# A nanobody against a DJ-1/PfpI domain-containing protein

The target is a DJ-1/PfpI domain-containing protein from a bony vertebrate, and its sequence here may be only part of the full protein. The site combines a strand near the N terminus, neighbouring helices and loops, and a hydrophobic C-terminal tail.

Target sequence: MAGKRALVILAKGAEEMETVIPVDVMRRAGIAVTVAGLAGKEPVQCSRDVMICPDSSLEDARKQVWF

Starting nanobody (VHH): QVQLQESGGGLVQAGGSLRLSCAASGSSVSSNTPGWYRQAPGKEREFVAGIFTSGSTRYADSVKGRFTISRDNAKNTVYLQMNSLKPEDTAVYYCAVILLYRSGGVTIPLLDLQYWGQGTQVTVSS

In silico complex, binder last:
């Protein structure tokens, strides 16, 4: 798992469980997961009003998609 | 299952322009993250340009201002418009698609799972 990375892109209105469960599972597996906010790095209001704080904005994290 | 076919390569003089096309089948380019890469002989493959589902684009520093990536979702095709070509742009150009998992407002690029085309040669003569 060393060197494995994942990017999770989070938009306003996202489903909390569909965000948090994959992040938790991947991090438990040793994957370096970045949660990136689609609209920026501010907390994201999800579909059941849970506020999830991204690790960064998508703009800052998009380098992980193409390198 | 996903198949990518590049076209539009060829020989062009320095300062010229060329438009590459990448026709996709087996998956939608609008649902994934297509990009262009290139590899010159004896060099490592390098990123050239990518376009995200939102329409946001990214370019390698060496091509910024000269190359433009675009897509036509109805034709399931991605383009690379290459202007002001230089001999250093000579390479085999590859189209690639990174698959996206999307559900409930969450998008996860599957960064280690990509499909590649067979490449198209671009040669820029001085």
């Amino acid at each position: 798992m060393a060197g494995k990375r994942a990017l999770v892109i989070l938009a306003k209105g996202a489903e909390e469980m569909e965000t948090v469960i994959p992040v938790d599972v991947m991090r438990r597996a040793g994957i370096a997961v970045t949660v990136a906010g689609l609209a920026g790095k501010e907390p994201v209001q999800c579909s059941r009003d849970v506020m999830i704080c991204p690790d960064s904005s998508l703009e800052d994290a998009r380098k992980q998609v193409w390198f | 299952q996903v198949q990518l076919q590049e076209s539009g390569g060829g020989l062009v003089q320095a300062g010229g322009s060329l438009r590459l096309s990448c026709a996709a089948s087996g998956s939608s380019v609008s649902s994934n993250t297509p990009g262009w890469y290139r590899q010159a002989p004896g060099k490592e493959r390098e990123f050239v340009a990518g376009i995200f589902t939102s329409g946001s684009t990214r370019y390698a520093d060496s091509v910024k201002g000269r190359f433009t990536i675009s897509r036509d979702n109805a034709k399931n095709t991605v383009y690379l418009q290459m202007n002001s070509l230089k001999p250093e742009d000579t390479a085999v150009y590859y189209c690639a698609v990174i698959l996206l998992y999307r559900s409930g407002g969450v998008t996860i690029p599957l960064l280690d799972l990509q499909y590649w085309g067979q490449g198209t040669q671009v040669t820029v003569s001085s």

Residues are numbered sequentially along each chain, not by an antibody scheme. At the outset, the binder's CDR3 runs beside the target's strand and reaches target Glu15 and Glu18, while CDR1, CDR2 and framework residues gather around target Trp66. All structures are predicted, and every verdict on binding comes from scoring them rather than from measurement. Each variant is made from, and compared with, the parent sequence, meaning the best design so far.

## The approach to Trp66 and the acidic patch

The substitution G50P is predicted to be harmful and is not kept. Gly50, in the binder's CDR2, only grazes target Trp66. Proline restricts the backbone and may distort this region, but the variant cannot be placed reliably on the target, so its contacts are unknown.

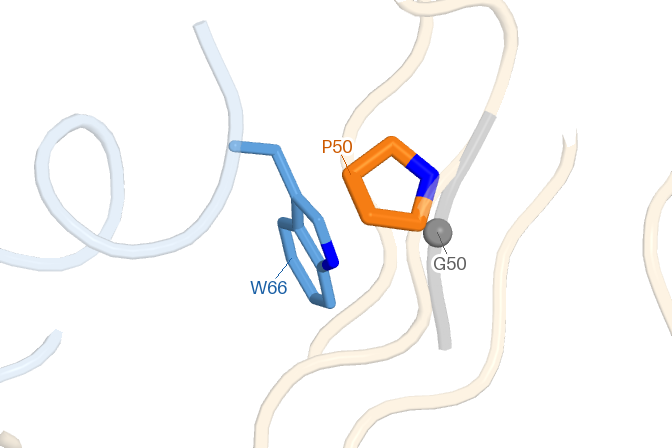
G50P is laid onto the parent's pose near Trp66, with the old residue in gray, the new one in orange and the target in blue. The close-ups each come from a single predicted structure, whose polar contacts are dashed; a bond that most other predictions lack is treated as absent in the text.

With G104R, computed binding is about the same, and the parent sequence stands. The backbone of Gly104, in CDR3, hydrogen-bonds to target Glu18 and to the backbone of Glu15. Arginine retains only the Glu15 bond, and its positive charge finds no salt bridge despite the acidic surroundings.

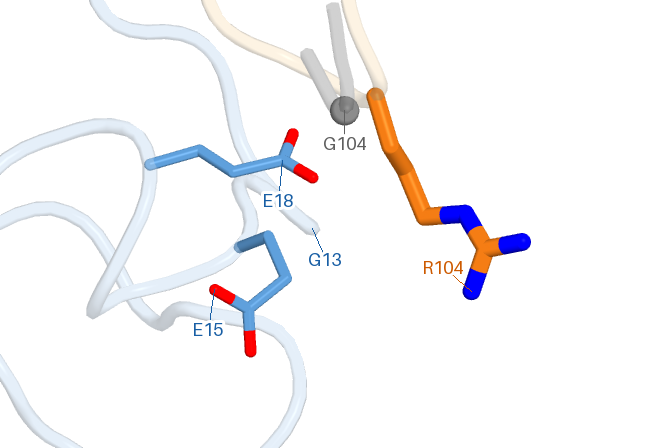
G104R is shown with target Gly13, Glu15 and Glu18.

## CDR2 opposite Arg62

S54D brings a predicted gain and joins the parent sequence. The binder's Ser54 has no consistent contact with the target, whereas aspartate forms a salt bridge with target Arg62. Binder Pro109 also picks up packing against target Val65. The likely source of the gain is the charge pair, which puts an idle position to use.

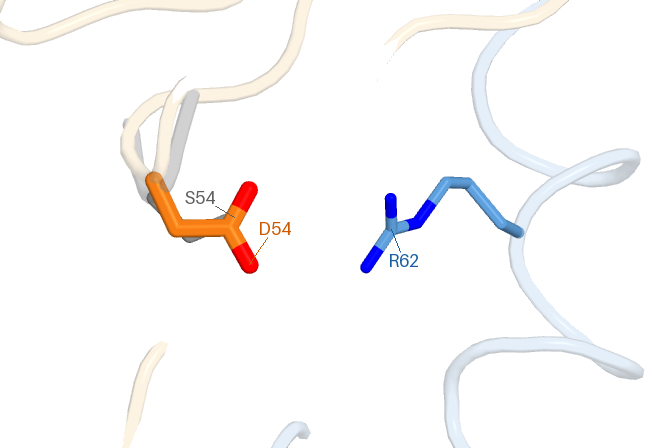
S54D is shown beside target Arg62.

## CDR3 along the target strand

Computed binding goes down with L111V, so leucine stays. In this parent, binder Leu111 rests against target Val65, while valine meets Phe67 instead. With CDR3 arranged as it is here, the shorter side chain may be unable to reach Val65, and the new contact apparently does not compensate.

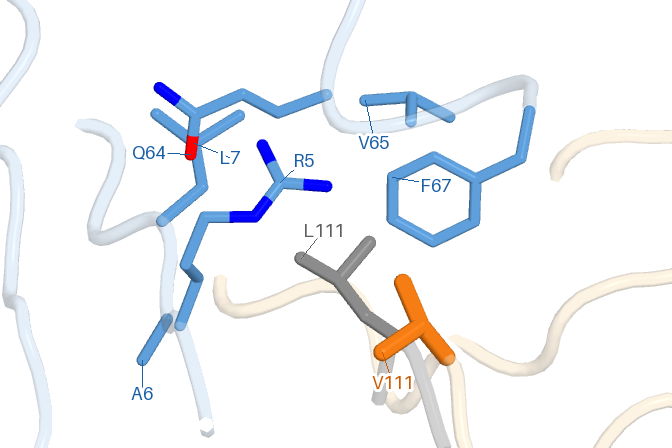
L111V is shown with target Arg5, Ala6, Leu7, Gln64, Val65 and Phe67.

P109M produces a large predicted gain, and the parent sequence becomes S54D+P109M. Binder Pro109 lies against target Leu7, Ile9 and Val65. Methionine gives up Ile9, keeps the others, and adds a backbone-to-backbone hydrogen bond with Leu7. Proline has no amide hydrogen to donate, so replacing it plausibly lets CDR3 pair more fully with the target strand. The benefit may therefore owe as much to removing proline as to adding methionine.

The surroundings shift too. Binder Ile108 now reaches target Pro22 and Met26, while binder Thr33 and Ile98 leave Val65, and Phe52 moves from target Leu58 toward Val65.

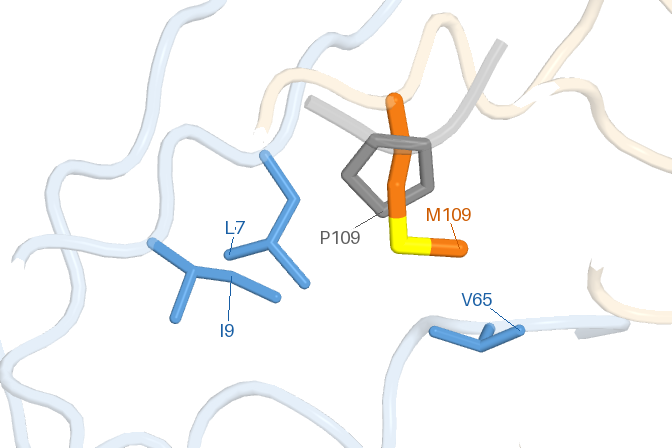
P109M is shown among target Leu7, Ile9 and Val65.

## Around the C-terminal tail

R58Q is predicted to be harmless, but offers no advantage and is not adopted. Arg58, in CDR2, lies against target Trp66 and Phe67. Glutamine loses Phe67 but stays on Trp66 and hydrogen-bonds to it, and framework Tyr37 gains a bond to the Trp66 backbone. These exchanges, with some repacking in CDR3, appear to balance out.

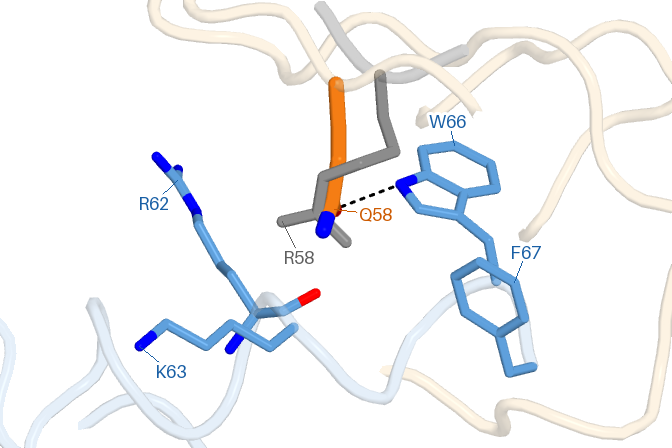
R58Q is shown with target Arg62, Lys63, Trp66 and Phe67.

The modelled interaction gets much weaker with I51W, which is discarded. Binder Ile51 only brushes target Trp66, and tryptophan finds no lasting contact. Binder Thr33 loses Trp66, although Tyr37 gains target Phe67. Because position 51 contributes so little directly, the large ring probably disturbs the nanobody's own packing beneath CDR2.

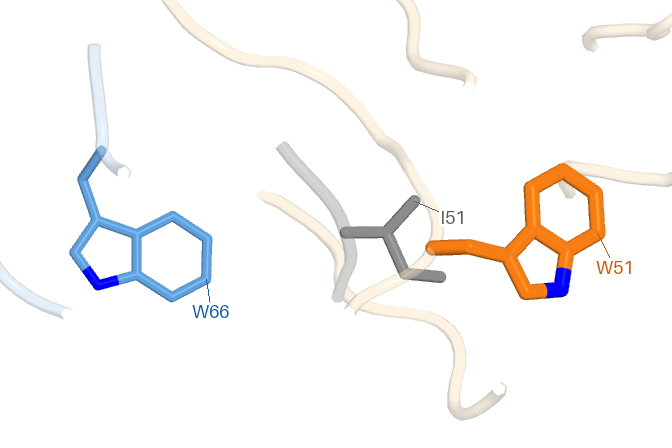
I51W is shown near target Trp66.

L111F is far inferior by the score and is also set aside. In the current parent, binder Leu111 makes a backbone hydrogen bond with target Arg5 and nestles among Arg5, Ala6, Leu7 and Gln64. Phenylalanine keeps the bond and trades Ala6 for Val65. However, the adjacent binder Asp112 loses its hydrogen bond and salt bridge to Arg5, and Thr33 loses target Trp66. The ring seems too bulky to fit without displacing its neighbours.

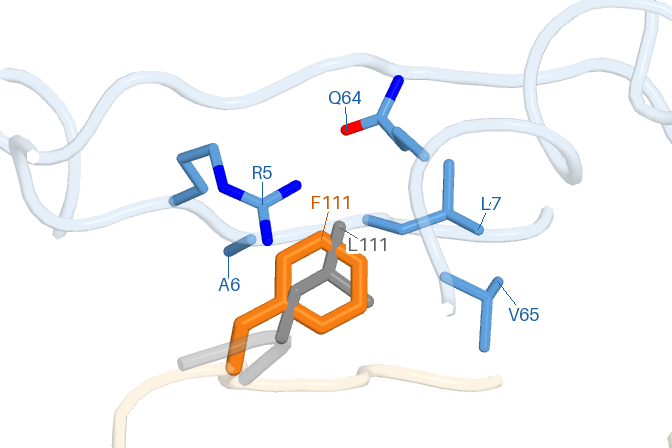
L111F is shown among target Arg5, Ala6, Leu7, Gln64 and Val65.

## The polar edge of CDR2

D54I gives a predicted loss, and aspartate is retained. Isoleucine cannot form the salt bridge to target Arg62 and makes no stable contact in its place. Framework Phe47 also loses target Phe67, while new packing by binder Phe52 and Leu111 fails to compensate. Since both serine and isoleucine score below aspartate, the negative charge is probably what matters.

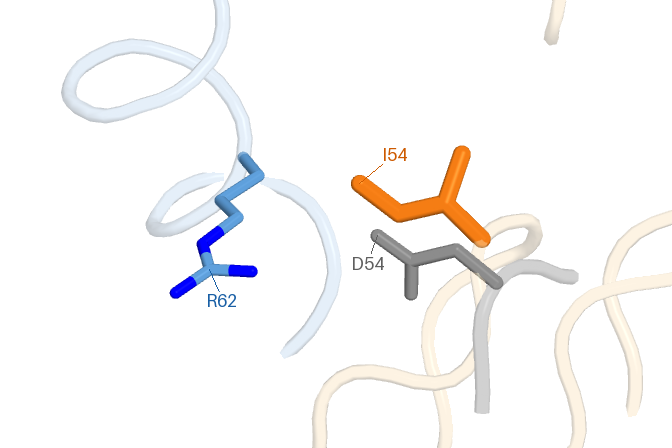
D54I is shown beside target Arg62.

S56T leaves computed binding essentially unchanged, so serine remains. Binder Ser56 hydrogen-bonds to target Arg62, which threonine merely skims, and binder Ile98 gains contact with target Trp66. Either the bond is worth little with Asp54 already holding the arginine, or the new packing offsets its loss.

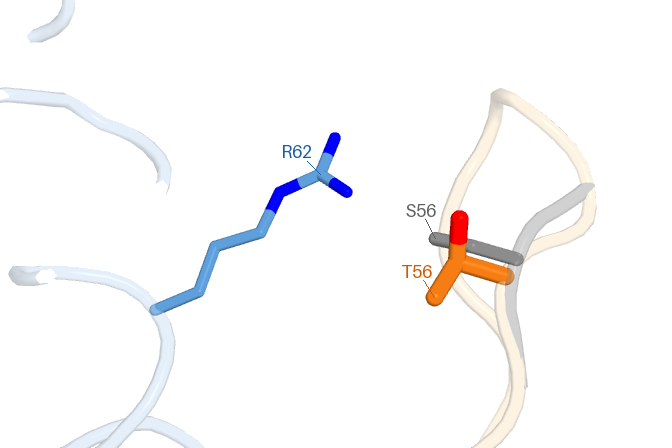
S56T is shown with target Arg62.

## CDR1 and CDR2 at the fringe of Trp66

I51V is predicted to be harmful and is not carried forward. Both side chains make only marginal contact with target Trp66, though binder Gly105 loses its backbone bond to target Ala11. The local contacts do not explain the result. As a smaller and a larger residue both score lower, isoleucine may simply fit the nanobody's interior best.

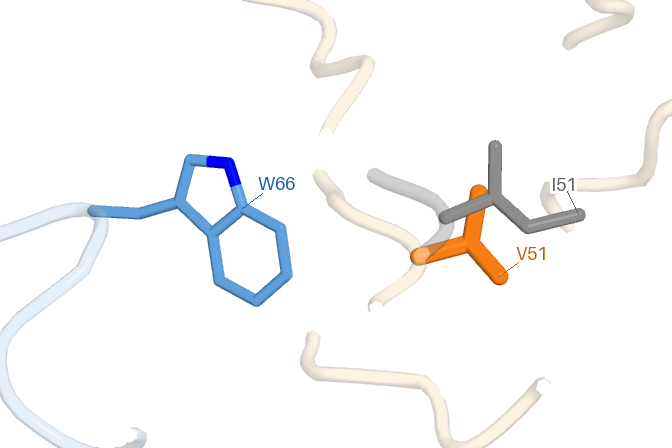
I51V is shown near target Trp66.

Computed binding falls with P34V, leaving the parent sequence as it is. At this CDR1 position, proline and valine alike scarcely reach target Trp66. Elsewhere, binder Phe47 loses target Phe67 and Leu111 gains target Val65. Proline may help by holding the end of CDR1 in shape.

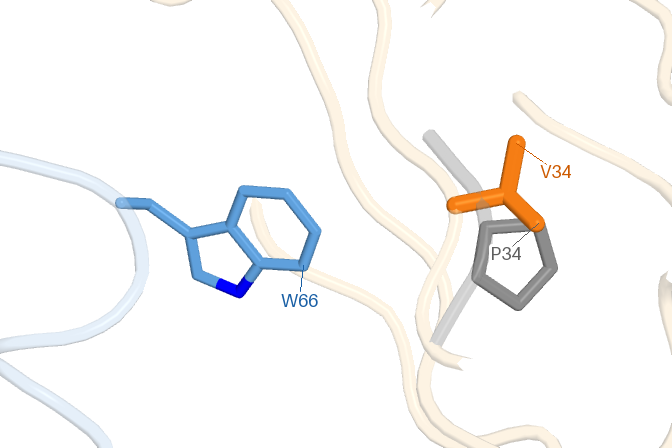
P34V is shown with target Trp66.

P34R causes a large predicted loss and is dropped. Arginine has the same glancing contact with target Trp66 as proline, and no other contact changes to account for the outcome. One possibility is that a long, charged side chain fits this part of the nanobody fold even less well than valine.

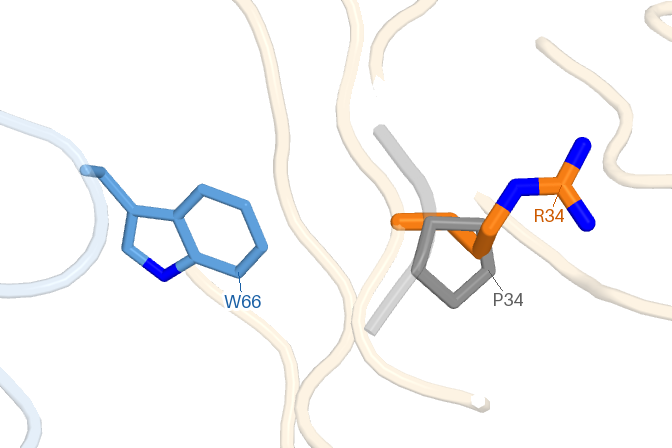
P34R is shown near target Trp66.

## Where the N-terminal strand meets the tail

With D112P, the modelled interaction becomes much weaker, so aspartate stays. Binder Asp112 leans on target Lys4, forms a salt bridge with Arg5 and hydrogen-bonds to the Arg5 backbone. Proline makes only faint contact with Gly3, Lys4 and Arg5. Further along CDR3, Leu111 loses target Leu7, Val106 loses Glu18, and Gly105 loses its bond to Ala11. Lost charge and a constrained backbone may both contribute, and this variant cannot separate them.

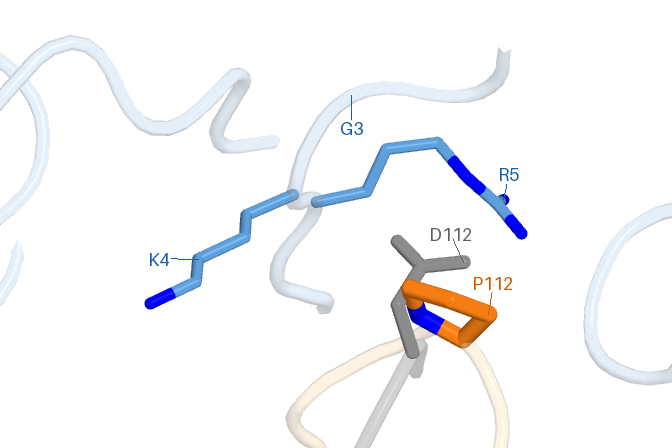
D112P is shown with target Gly3, Lys4 and Arg5.

G50L is predicted to be very harmful, and glycine is kept. Unlike Gly50, leucine presses against target Trp66 and Phe67, and binder Leu111 also gains Trp66. Yet binder Thr33 and Phe47 both lose Trp66, and Phe52 loses target Val65. Glycine probably leaves room for the tail to settle among these residues, which would also fit the result with proline. A new hydrophobic contact can cost more than it supplies.

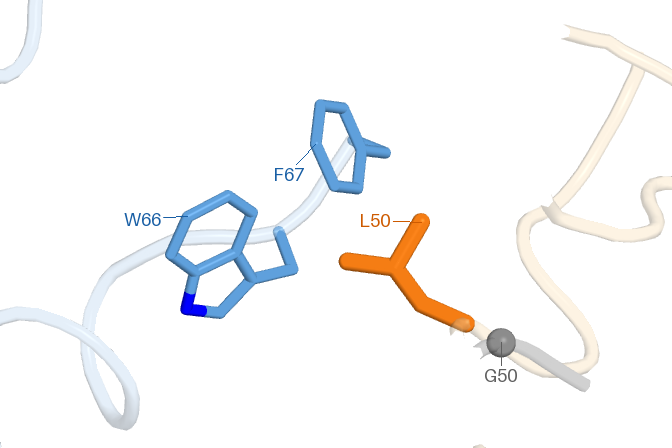
G50L is shown beside target Trp66 and Phe67.

Computed binding drops sharply with L111S, which is not retained. Serine preserves the backbone pairing with target Arg5, adds a hydrogen bond to that backbone and touches Phe67, but leucine's packing along the strand disappears. Binder Asp112 also gives up its bonds to Arg5 for a salt bridge with target Lys4. A small polar side chain seems unable to seat this end of CDR3 on a largely nonpolar patch.

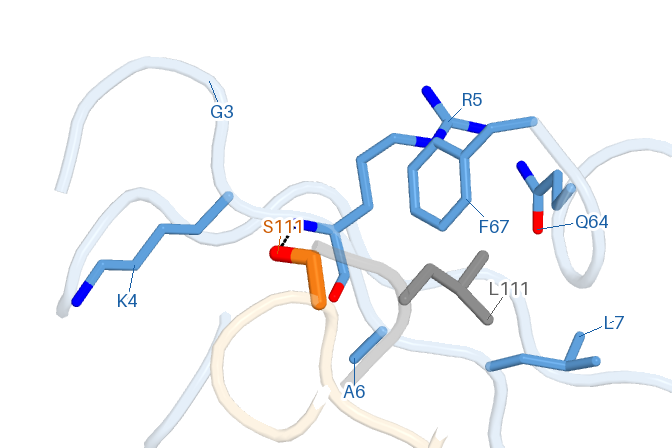
L111S is shown with target Gly3 to Leu7, Gln64 and Phe67.

L111V, now made on the S54D+P109M parent, is superior by the score and is kept. Valine maintains the backbone bond to target Arg5 and the packing against Arg5, Ala6 and Leu7, and it exchanges Gln64 for Val65. The gain comes even though binder Gly105 loses its bond to target Ala11 and Ile108 loses target Val8.

The same substitution gives a predicted loss on the earlier parent, which differs only at position 109. Valine is β-branched and favors extended backbones, so it plausibly suits position 111 once Met109 lets this stretch pair with the target strand.

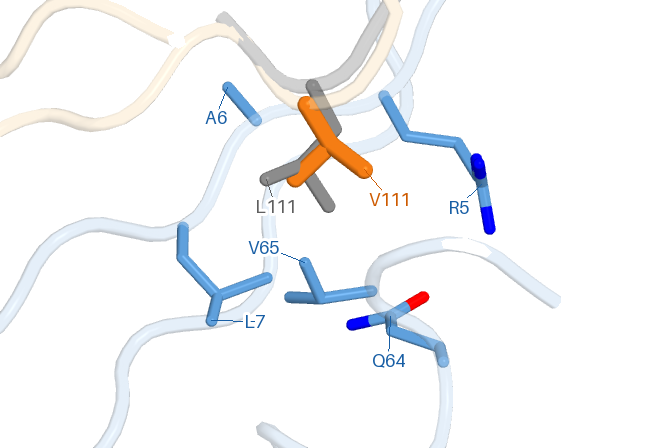
L111V is shown among target Arg5, Ala6, Leu7, Gln64 and Val65.

## The interface as a whole

The best design is S54D+P109M+L111V. It is far superior to the starting nanobody by the score, and its interface is predicted with confidence.

Final sequence: QVQLQESGGGLVQAGGSLRLSCAASGSSVSSNTPGWYRQAPGKEREFVAGIFTDGSTRYADSVKGRFTISRDNAKNTVYLQMNSLKPEDTAVYYCAVILLYRSGGVTIMLVDLQYWGQGTQVTVSS

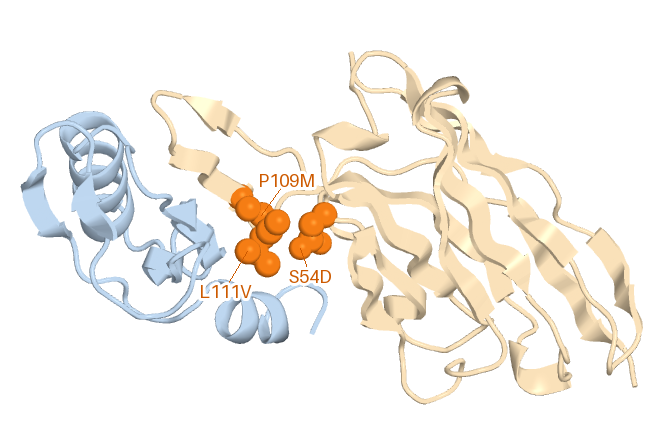
The final complex has the target in pale blue and the binder in pale orange, with the side chains of S54D+P109M+L111V as orange spheres.

The predictions favor a binder whose CDR3 pairs with the target strand, backbone to backbone: Thr107 with target Ile9, Met109 with Leu7, and Val111 with Arg5. Position 109 does better with hydrophobic methionine and its free backbone amide than with proline. Given that, position 111 prefers a compact aliphatic side chain, with valine ahead of leucine and both well ahead of phenylalanine or serine.

They also favor aspartates at binder positions 54 and 112, opposite target Arg62 and Arg5, and a mostly aromatic cradle for target Trp66, made of binder Thr33, Tyr37, Phe47 and Phe52, with Gly50 leaving space. Binder Pro34 and Ile51 are best preserved despite their minimal contact, while positions 56, 58 and 104 tolerate the substitutions tried without benefit. In these models, the things to avoid are proline at 109 or 112, bulk at 50, 51 or 111, a small polar residue at 111, and removal of either aspartate.